# Fitting a minibinder to an XRE family regulator

A tryptophan on a loop of the target marks this site, flanked by helical isoleucines and the edge of a β-strand. The target is an XRE family transcriptional regulator from Streptosporangiaceae, and the binder is an 80-residue miniprotein. All structures and effects described here come from a structure prediction model, and real binding may differ.

Target sequence: MPPRRVTGDPSPTPLSDCIREHIEDQGISIRTLALRSESATTGQRLTAQWITDVLSGRVPRMPDMWRLEALAAGLGRDPDSVKAMAITQWIGWDVVDVPVGGGERLIFRVPKGYTPEQSSHLADELKKMIDSAGDQPDSDGQ

Starting binder: MSKKVKVKVFETQDGDLIIIIEIDGIEFMLDPVKYKKNLSEKELIEKVKKKLEKFAKKFNIDPSKIIPPAIEKVKKIINQ

Modelled complex:
């Protein structure tokens, strides 16, 4: 019989954890969450089966953006927050989200082994580089 | 002077393409390219080229360092 994973070991499923906490906190079913989970971009809605598969670890590839947008709508969360959780869960990145002008944001991975100070310095340098390249603001930055 | 770049491409659950570009050890994830049954290979490659040209301009890198490798990887995915 295989030993159980020790409590406290990182099993980084932050999106699955977020969904589970939401369902418990709101006292709703998976089906109710699915009905609320519609992508504003595509009009597509999640199924209860798909959410169940996420919670059960049966979705082996990163979900498409429309699924993450739909899920964010159902959870009442910022889509960028849900995207970051998905990147951690399926890709395993620690991510920094940097605005690039015109309402766009750039997601990049912090290199392994960076201290918090090194990560903050890198983010500042990338922001300076991006701001320098895009310091010609247009009024139509969308 | 010359930046070291690498390109990765992978599929999402529904078959869209995610392009990751590594510049000097830092990995950037681009917005996904929709790869649907609605696009021919030619249309998909053009869409990928346009996205990479925009990225190369913003990061001041030579497009020839990212576009051919990305197209090679995209073709591998769609022809498997």
């Amino acid at each position: 019989m295989p030993p159980r994973r020790v409590t406290g070991d990182p099993s980084p499923t932050p999106l699955s954890d977020c969904i589970r906490e939401h369902i418990e906190d709101q006292g709703i079913s998976i089906r109710t969450l699915a009905l609320r989970s519609e992508s504003a971009t595509t009009g597509q809605r999640l199924t209860a089966q798909w959410i169940t598969d996420v919670l059960s670890g049966r979705v082996p590839r990163m979900p498409d953006m429309w699924r993450l947008e739909a899920l964010a709508a159902g959870l009442g969360r910022d889509p960028d927050s849900v995207k970051a959780m998905a990147i951690t869960q399926w890709i395993g990145w620690d991510v920094v989200d940097v605005p690039v002008g015109g309402g766009e944001r750039l997601i990049f991975r912090v290199p392994k082994g960076y201290t918090p100070e090194q990560s903050s310095h890198l983010a500042d340098e990338l922001k300076k580089m991006i701001d320098s390249a895009g310091d010609q603001p247009d009024s139509d930055g969308q | 002077m010359s930046k070291k770049v690498k390109v990765k491409v992978f599929e999402t659950q529904d078959g869209d393409l995610i392009i990751i570009i590594e510049i000097d050890g830092i990995e950037f994830m681009l917005d996904p390219v929709k790869y649907k049954k609605n696009l021919s290979e030619k249309e998909l490659i053009e869409k990928v080229k346009k996205k990479l040209e925009k990225f190369a301009k913003k990061f001041n890198i030579d497009p020839s360092k990212i576009i051919p490798p990305a197209i090679e990887k995209v073709k591998k995915i769609i022809n498997q």

The binder's third strand pairs with the target's strand at I107 and R109, beside that tryptophan, W93. The loop after the binder's first strand meets a polar patch around the target's D64. Each round mutates the running best, initially the starting binder, and is compared with it.

## Round 1: Q13→E

The binder's Q13 hydrogen-bonds to the target's W50, makes backbone hydrogen bonds with M62 and D64, and rests against R67. Glutamate is predicted to impair binding severely. The model cannot place the variant with confidence. The shape hardly changes, so the likely trouble is added negative charge near the target's D64, or loss of the amide.

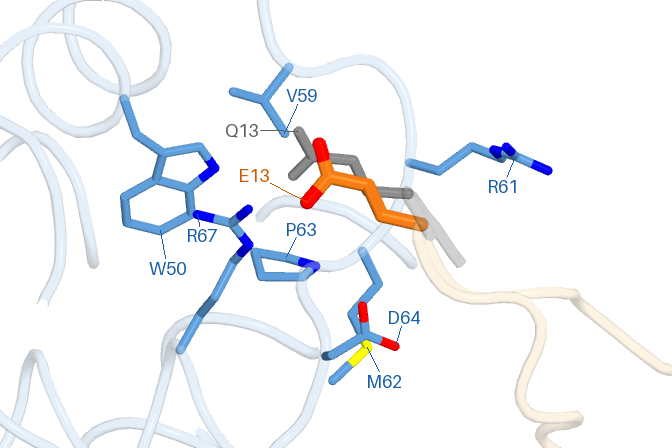
Q13→E near the target's W50, M62, D64 and R67, with the old side chain gray, the new one orange and target residues blue. Throughout, dashed lines are the polar contacts of just the one model drawn; a bond that most other predictions lack is treated as absent in the text.

## Round 2: I26→K + M29→I

On the binder's third strand, I26 touches the target's L122, while M29 lies against I87 and W93 and pairs its backbone with I107. Predicted binding is greatly reduced, and no reliable pose emerges. Lysine brings charge to a greasy surface and isoleucine is shorter and more branched than methionine, so either could be responsible.

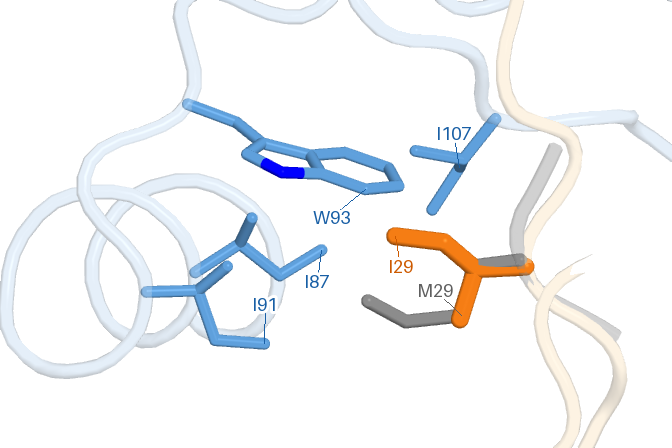
M29→I overlaid on the earlier pose, with the target's I87, I91, W93 and I107.

## Round 3: Q13→S + I26→K

These mutations replace the glutamine bonded to the target's W50 and the isoleucine against its L122. Together they are predicted to impair binding, and the docking is uncertain. Serine may be too short to stand in for glutamine, but its effect cannot be separated from the lysine's.

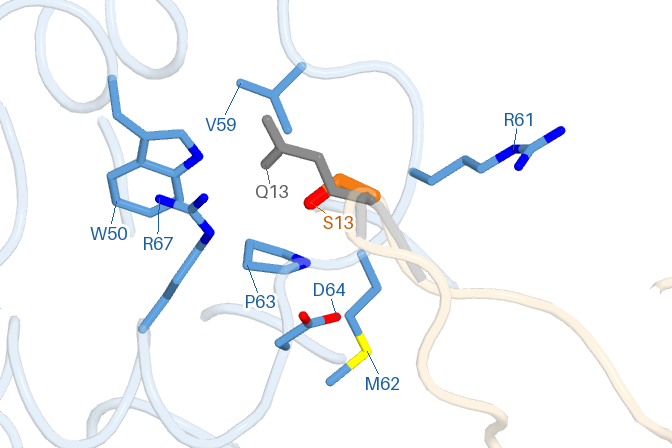
Q13→S with the target's W50, M62, D64 and R67.

## Round 4: D14→S

The binder's D14 forms a salt bridge with the target's R67, a hydrogen bond with W66 and a backbone hydrogen bond with D64, whose like charge is close. With serine, predicted binding is reduced. There is no trustworthy pose, but the carboxylate's bonds probably outweigh its repulsion from D64.

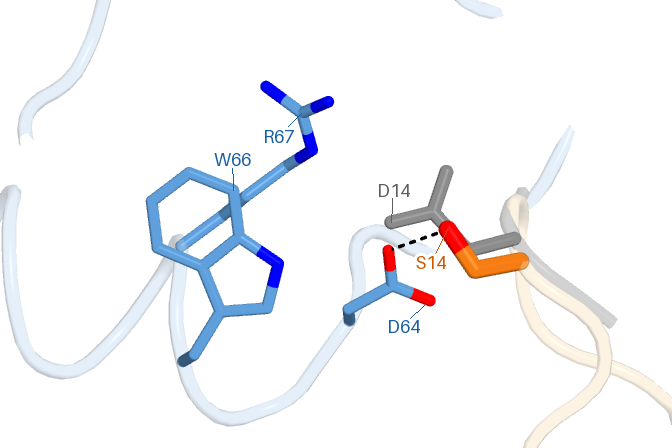
D14→S beside the target's D64, W66 and R67.

## Round 5: Q13→D

Aspartate replaces the glutamine that spans the target's W50, M62, D64 and R67. Predicted binding is sharply reduced, again without a settled pose. Both acids fare badly here, suggesting that this already acidic binder loop needs a neutral residue at 13.

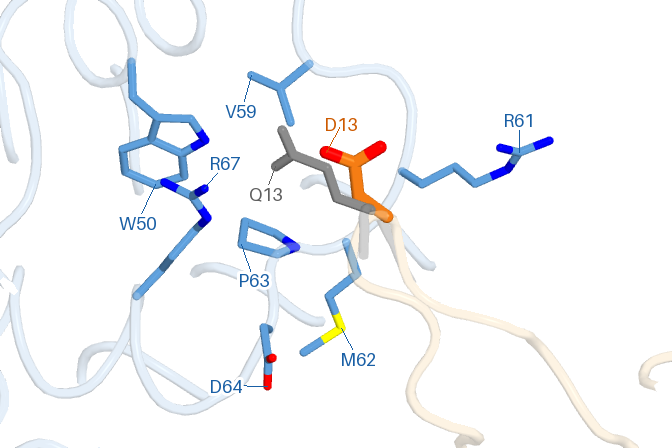
Q13→D among the target's W50, M62, D64 and R67.

## Round 6: I26→L

The binder's I26 leans on the target's L122. Leucine is predicted to improve binding, and this becomes the running best. L26 meets the target's F108 and L126 instead. Moving the branch one carbon outward seems to fit the same hydrophobic bulk better between the target's strand and helix.

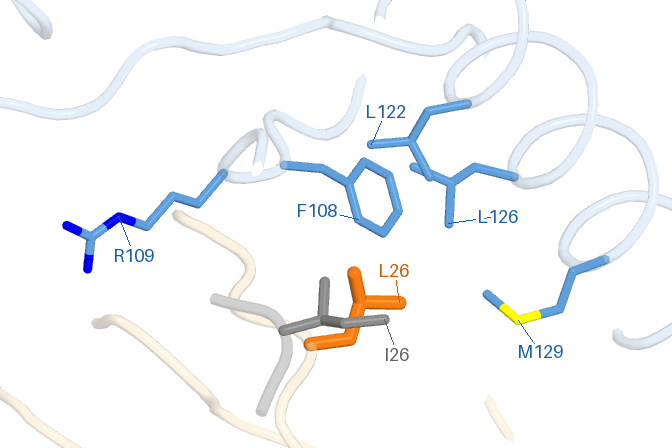
I26→L with the target's F108, L122 and L126.

## Round 7: M29→L

In the running best, the binder's M29 touches the target's I87, I91, W93 and I107. Predicted binding is essentially unchanged with leucine, and methionine stays. L29 gives up I87 and I91 but keeps W93, I107 and the backbone pairing, which may be what matters most here.

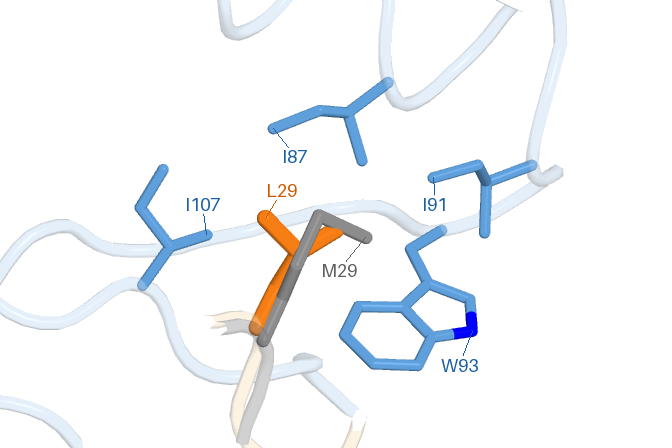
M29→L against the target's I87, I91, W93 and I107.

## Round 8: L26→V

The binder's L26 sits against the target's F108 and L126. Shortening it to valine is predicted to impair binding greatly. V26 keeps F108 but trades L126 for P111 and L122. Elsewhere, the binder's E27, F28 and F59 gain contacts with the target's W93, L126 and M129, respectively, without making up the loss. Valine, like isoleucine, branches near the backbone and misses L126, so leucine's shape may be the advantage.

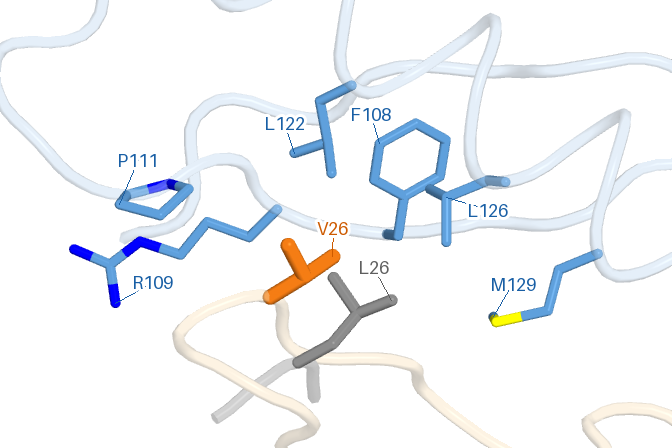
L26→V with the target's F108, P111, L122 and L126.

## Round 9: P68→I

P68, in the binder's second helix, has no lasting contact with the target. With isoleucine, predicted binding is improved, and the mutation is carried forward. I68 makes no steady contact either, and the binder's L26 loses the target's F108, so contacts do not explain the gain. Replacing proline might steady the helix by restoring a backbone NH.

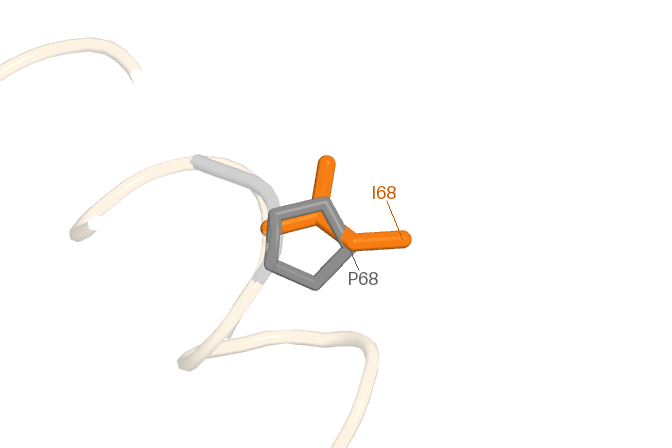
P68→I, with no target residue close enough to draw.

## Round 10: D14→E + K58→Y

The binder's D14 engages the target's D64, W66 and R67, and K58, on the binder's first helix, touches the target's V100. The pair leaves predicted binding about the same and is not kept.

E14 preserves the aspartate's interactions, but the neighbouring Q13 loses its hold on the target's D64 and R67. Y58 lies against the target's V100 and I130, displacing the binder's F59 from the latter, and hydrogen-bonds to V100's backbone. The binder's L26 regains F108, and its D31 forms a salt bridge with K83. Gains and losses may cancel.

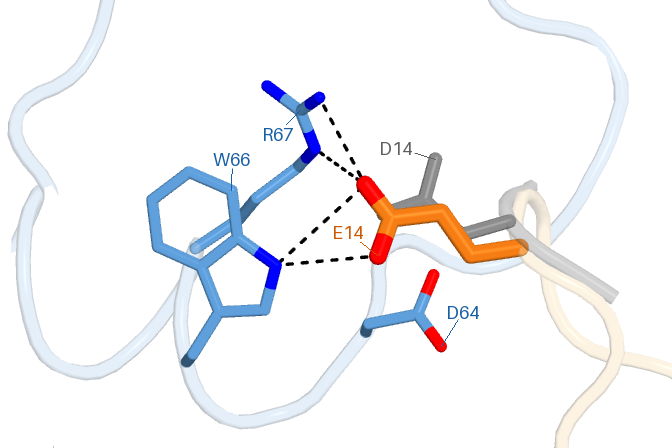
D14→E beside the target's D64, W66 and R67.

## Round 11: I20→V + M29→G

The binder's I20 and M29 both touch the target's W93, with M29 also covering I87, I91 and I107. Predicted binding is heavily reduced, and the placement becomes unreliable. Both mutations strip carbon from around the tryptophan, and glycine can loosen a strand, but neither can be blamed individually.

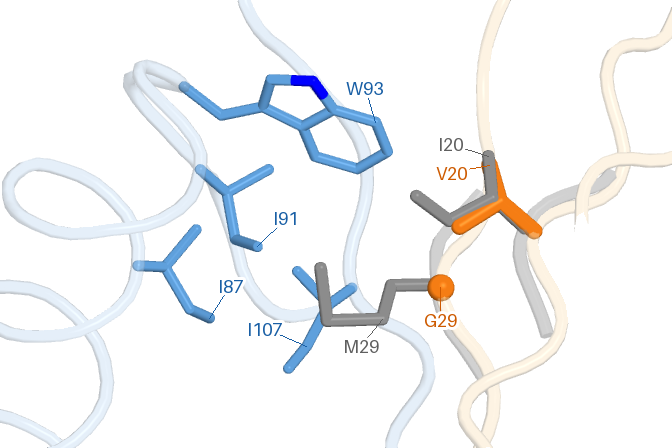
I20→V + M29→G overlaid on the earlier pose, near the target's I87, I91, W93 and I107.

## Round 12: D14→E

Here the aspartate bonded to the target's W66 and R67 is lengthened on its own. This is predicted to impair binding. E14 keeps those bonds and also packs against W66, but the binder's Q13 again loses its D64 hydrogen bond and R67 contact. The extra methylene probably nudges the loop out of position. By inference, K58→Y offset this cost in round 10.

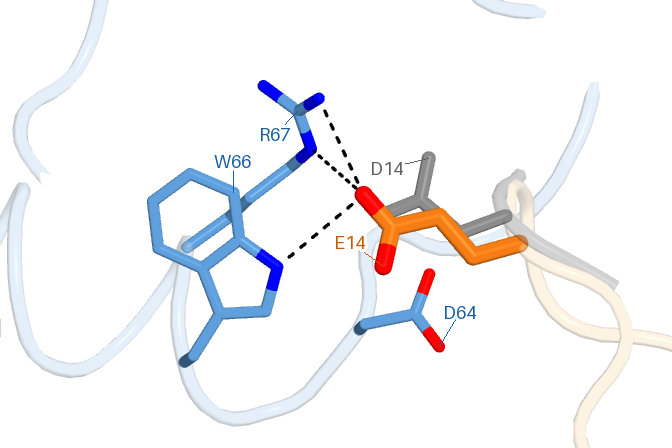
D14→E alone, with the target's D64, W66 and R67.

## Round 13: E11→Q + K58→Y

The binder's E11 forms a salt bridge with the target's R61, and its K58 touches V100. Predicted binding is improved, and both mutations join the running best. Q11 only grazes R61, Y58 covers V100 and I130, and the binder's F28 picks up the target's L126. An aromatic ring suits those aliphatic side chains, and round 10 also points toward the tyrosine, though neither mutation is tested alone.

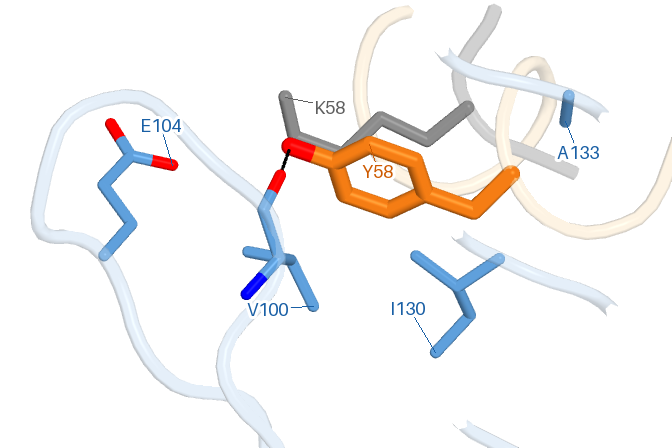
K58→Y near the target's V100, E104, I130 and A133.

## Round 14: I18→F + D31→N

The binder's I18 rests on the target's M62, and its D31 pairs with K83. Predicted binding is reduced. F18 still touches M62, whereas N31 loses the salt bridge and merely brushes the target's E104 and R105. The missing charge is a plausible cause, but the bulkier ring could contribute.

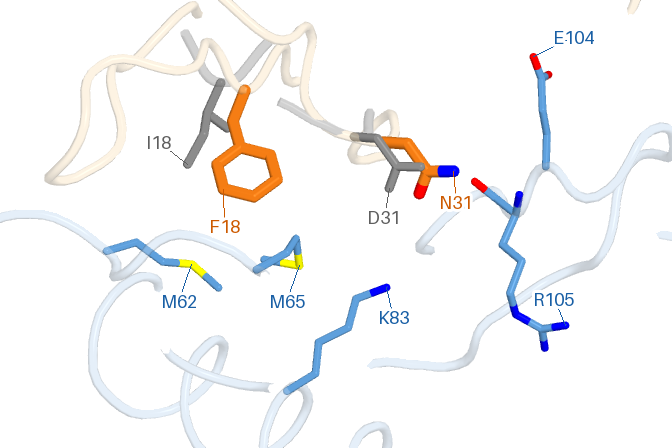
I18→F + D31→N with the target's M62, K83, E104 and R105.

## Round 15: D14→E + D16→N

The binder's D14 bonds to the target's W66 and R67, and both it and D16 sit near the like-charged D64. Predicted binding is effectively unchanged, so both aspartates remain. E14 once more costs Q13 its D64 and R67 contacts, while N16 turns a repulsion into a hydrogen bond with D64. That may compensate for the glutamate.

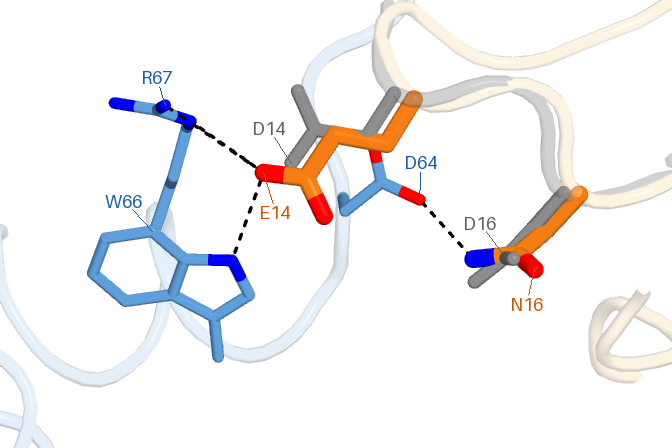
D14→E + D16→N around the target's D64, W66 and R67.

## Round 16: E27→D

The binder's E27 lies against the target's W93 and holds R109 through backbone pairing and a salt bridge. Aspartate leaves predicted binding much as it was and is not adopted. D27 retains all these interactions, perhaps because the flexible arginine can meet either acid.

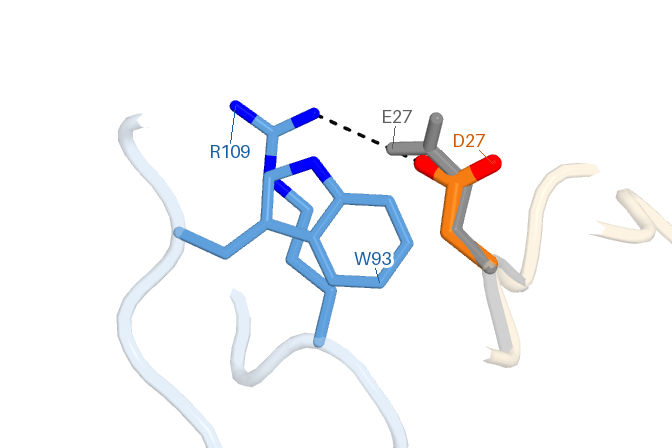
E27→D with the target's W93 and R109.

## Round 17: Y58→R

The binder's Y58 covers the target's V100 and I130. With arginine, predicted binding is about unchanged, and tyrosine stays. R58 keeps V100 and exchanges I130 for a salt bridge with the target's E104, apparently an even trade.

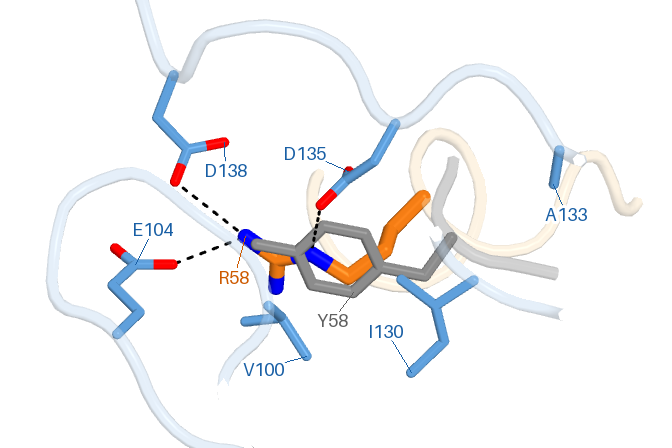
Y58→R near the target's V100, E104 and I130.

## The resulting binder

The best design comes from round 13 and carries E11→Q + I26→L + K58→Y + P68→I. Its predicted binding is greatly improved over the start, and its interface is modelled with confidence.

Final binder: MSKKVKVKVFQTQDGDLIIIIEIDGLEFMLDPVKYKKNLSEKELIEKVKKKLEKFAKYFNIDPSKIIIPAIEKVKKIINQ

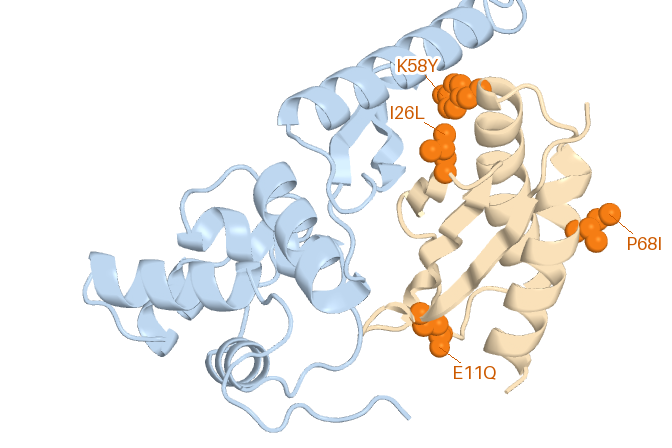
The whole complex, with the target pale blue, the binder pale orange and the mutated side chains as orange spheres.

## What this target wants

The predictions favor a binder strand paired with the target's I107 and R109. It carries an acid of either length at 27, phenylalanine at 28 against the target's L106, F108 and L126, and methionine or leucine at 29 beside W93. Leucine is preferred at 26, although it keeps no steady contact in the final model. Valine there fares badly, as do both pairs containing lysine at 26 and the pair that trims binder positions 20 and 29.

Around the target's D64, the predictions favor glutamine at binder position 13 and aspartate at 14. Acids at 13 are best avoided, as is shortening or lengthening 14 alone. The salt bridge from binder position 11 appears dispensable, while the one from D31 to the target's K83 may be worth keeping.

On the binder's first helix, tyrosine or arginine at 58 serves about equally against the target's V100. Away from the interface, the model prefers isoleucine to proline at 68, so the binder's own fold deserves attention too.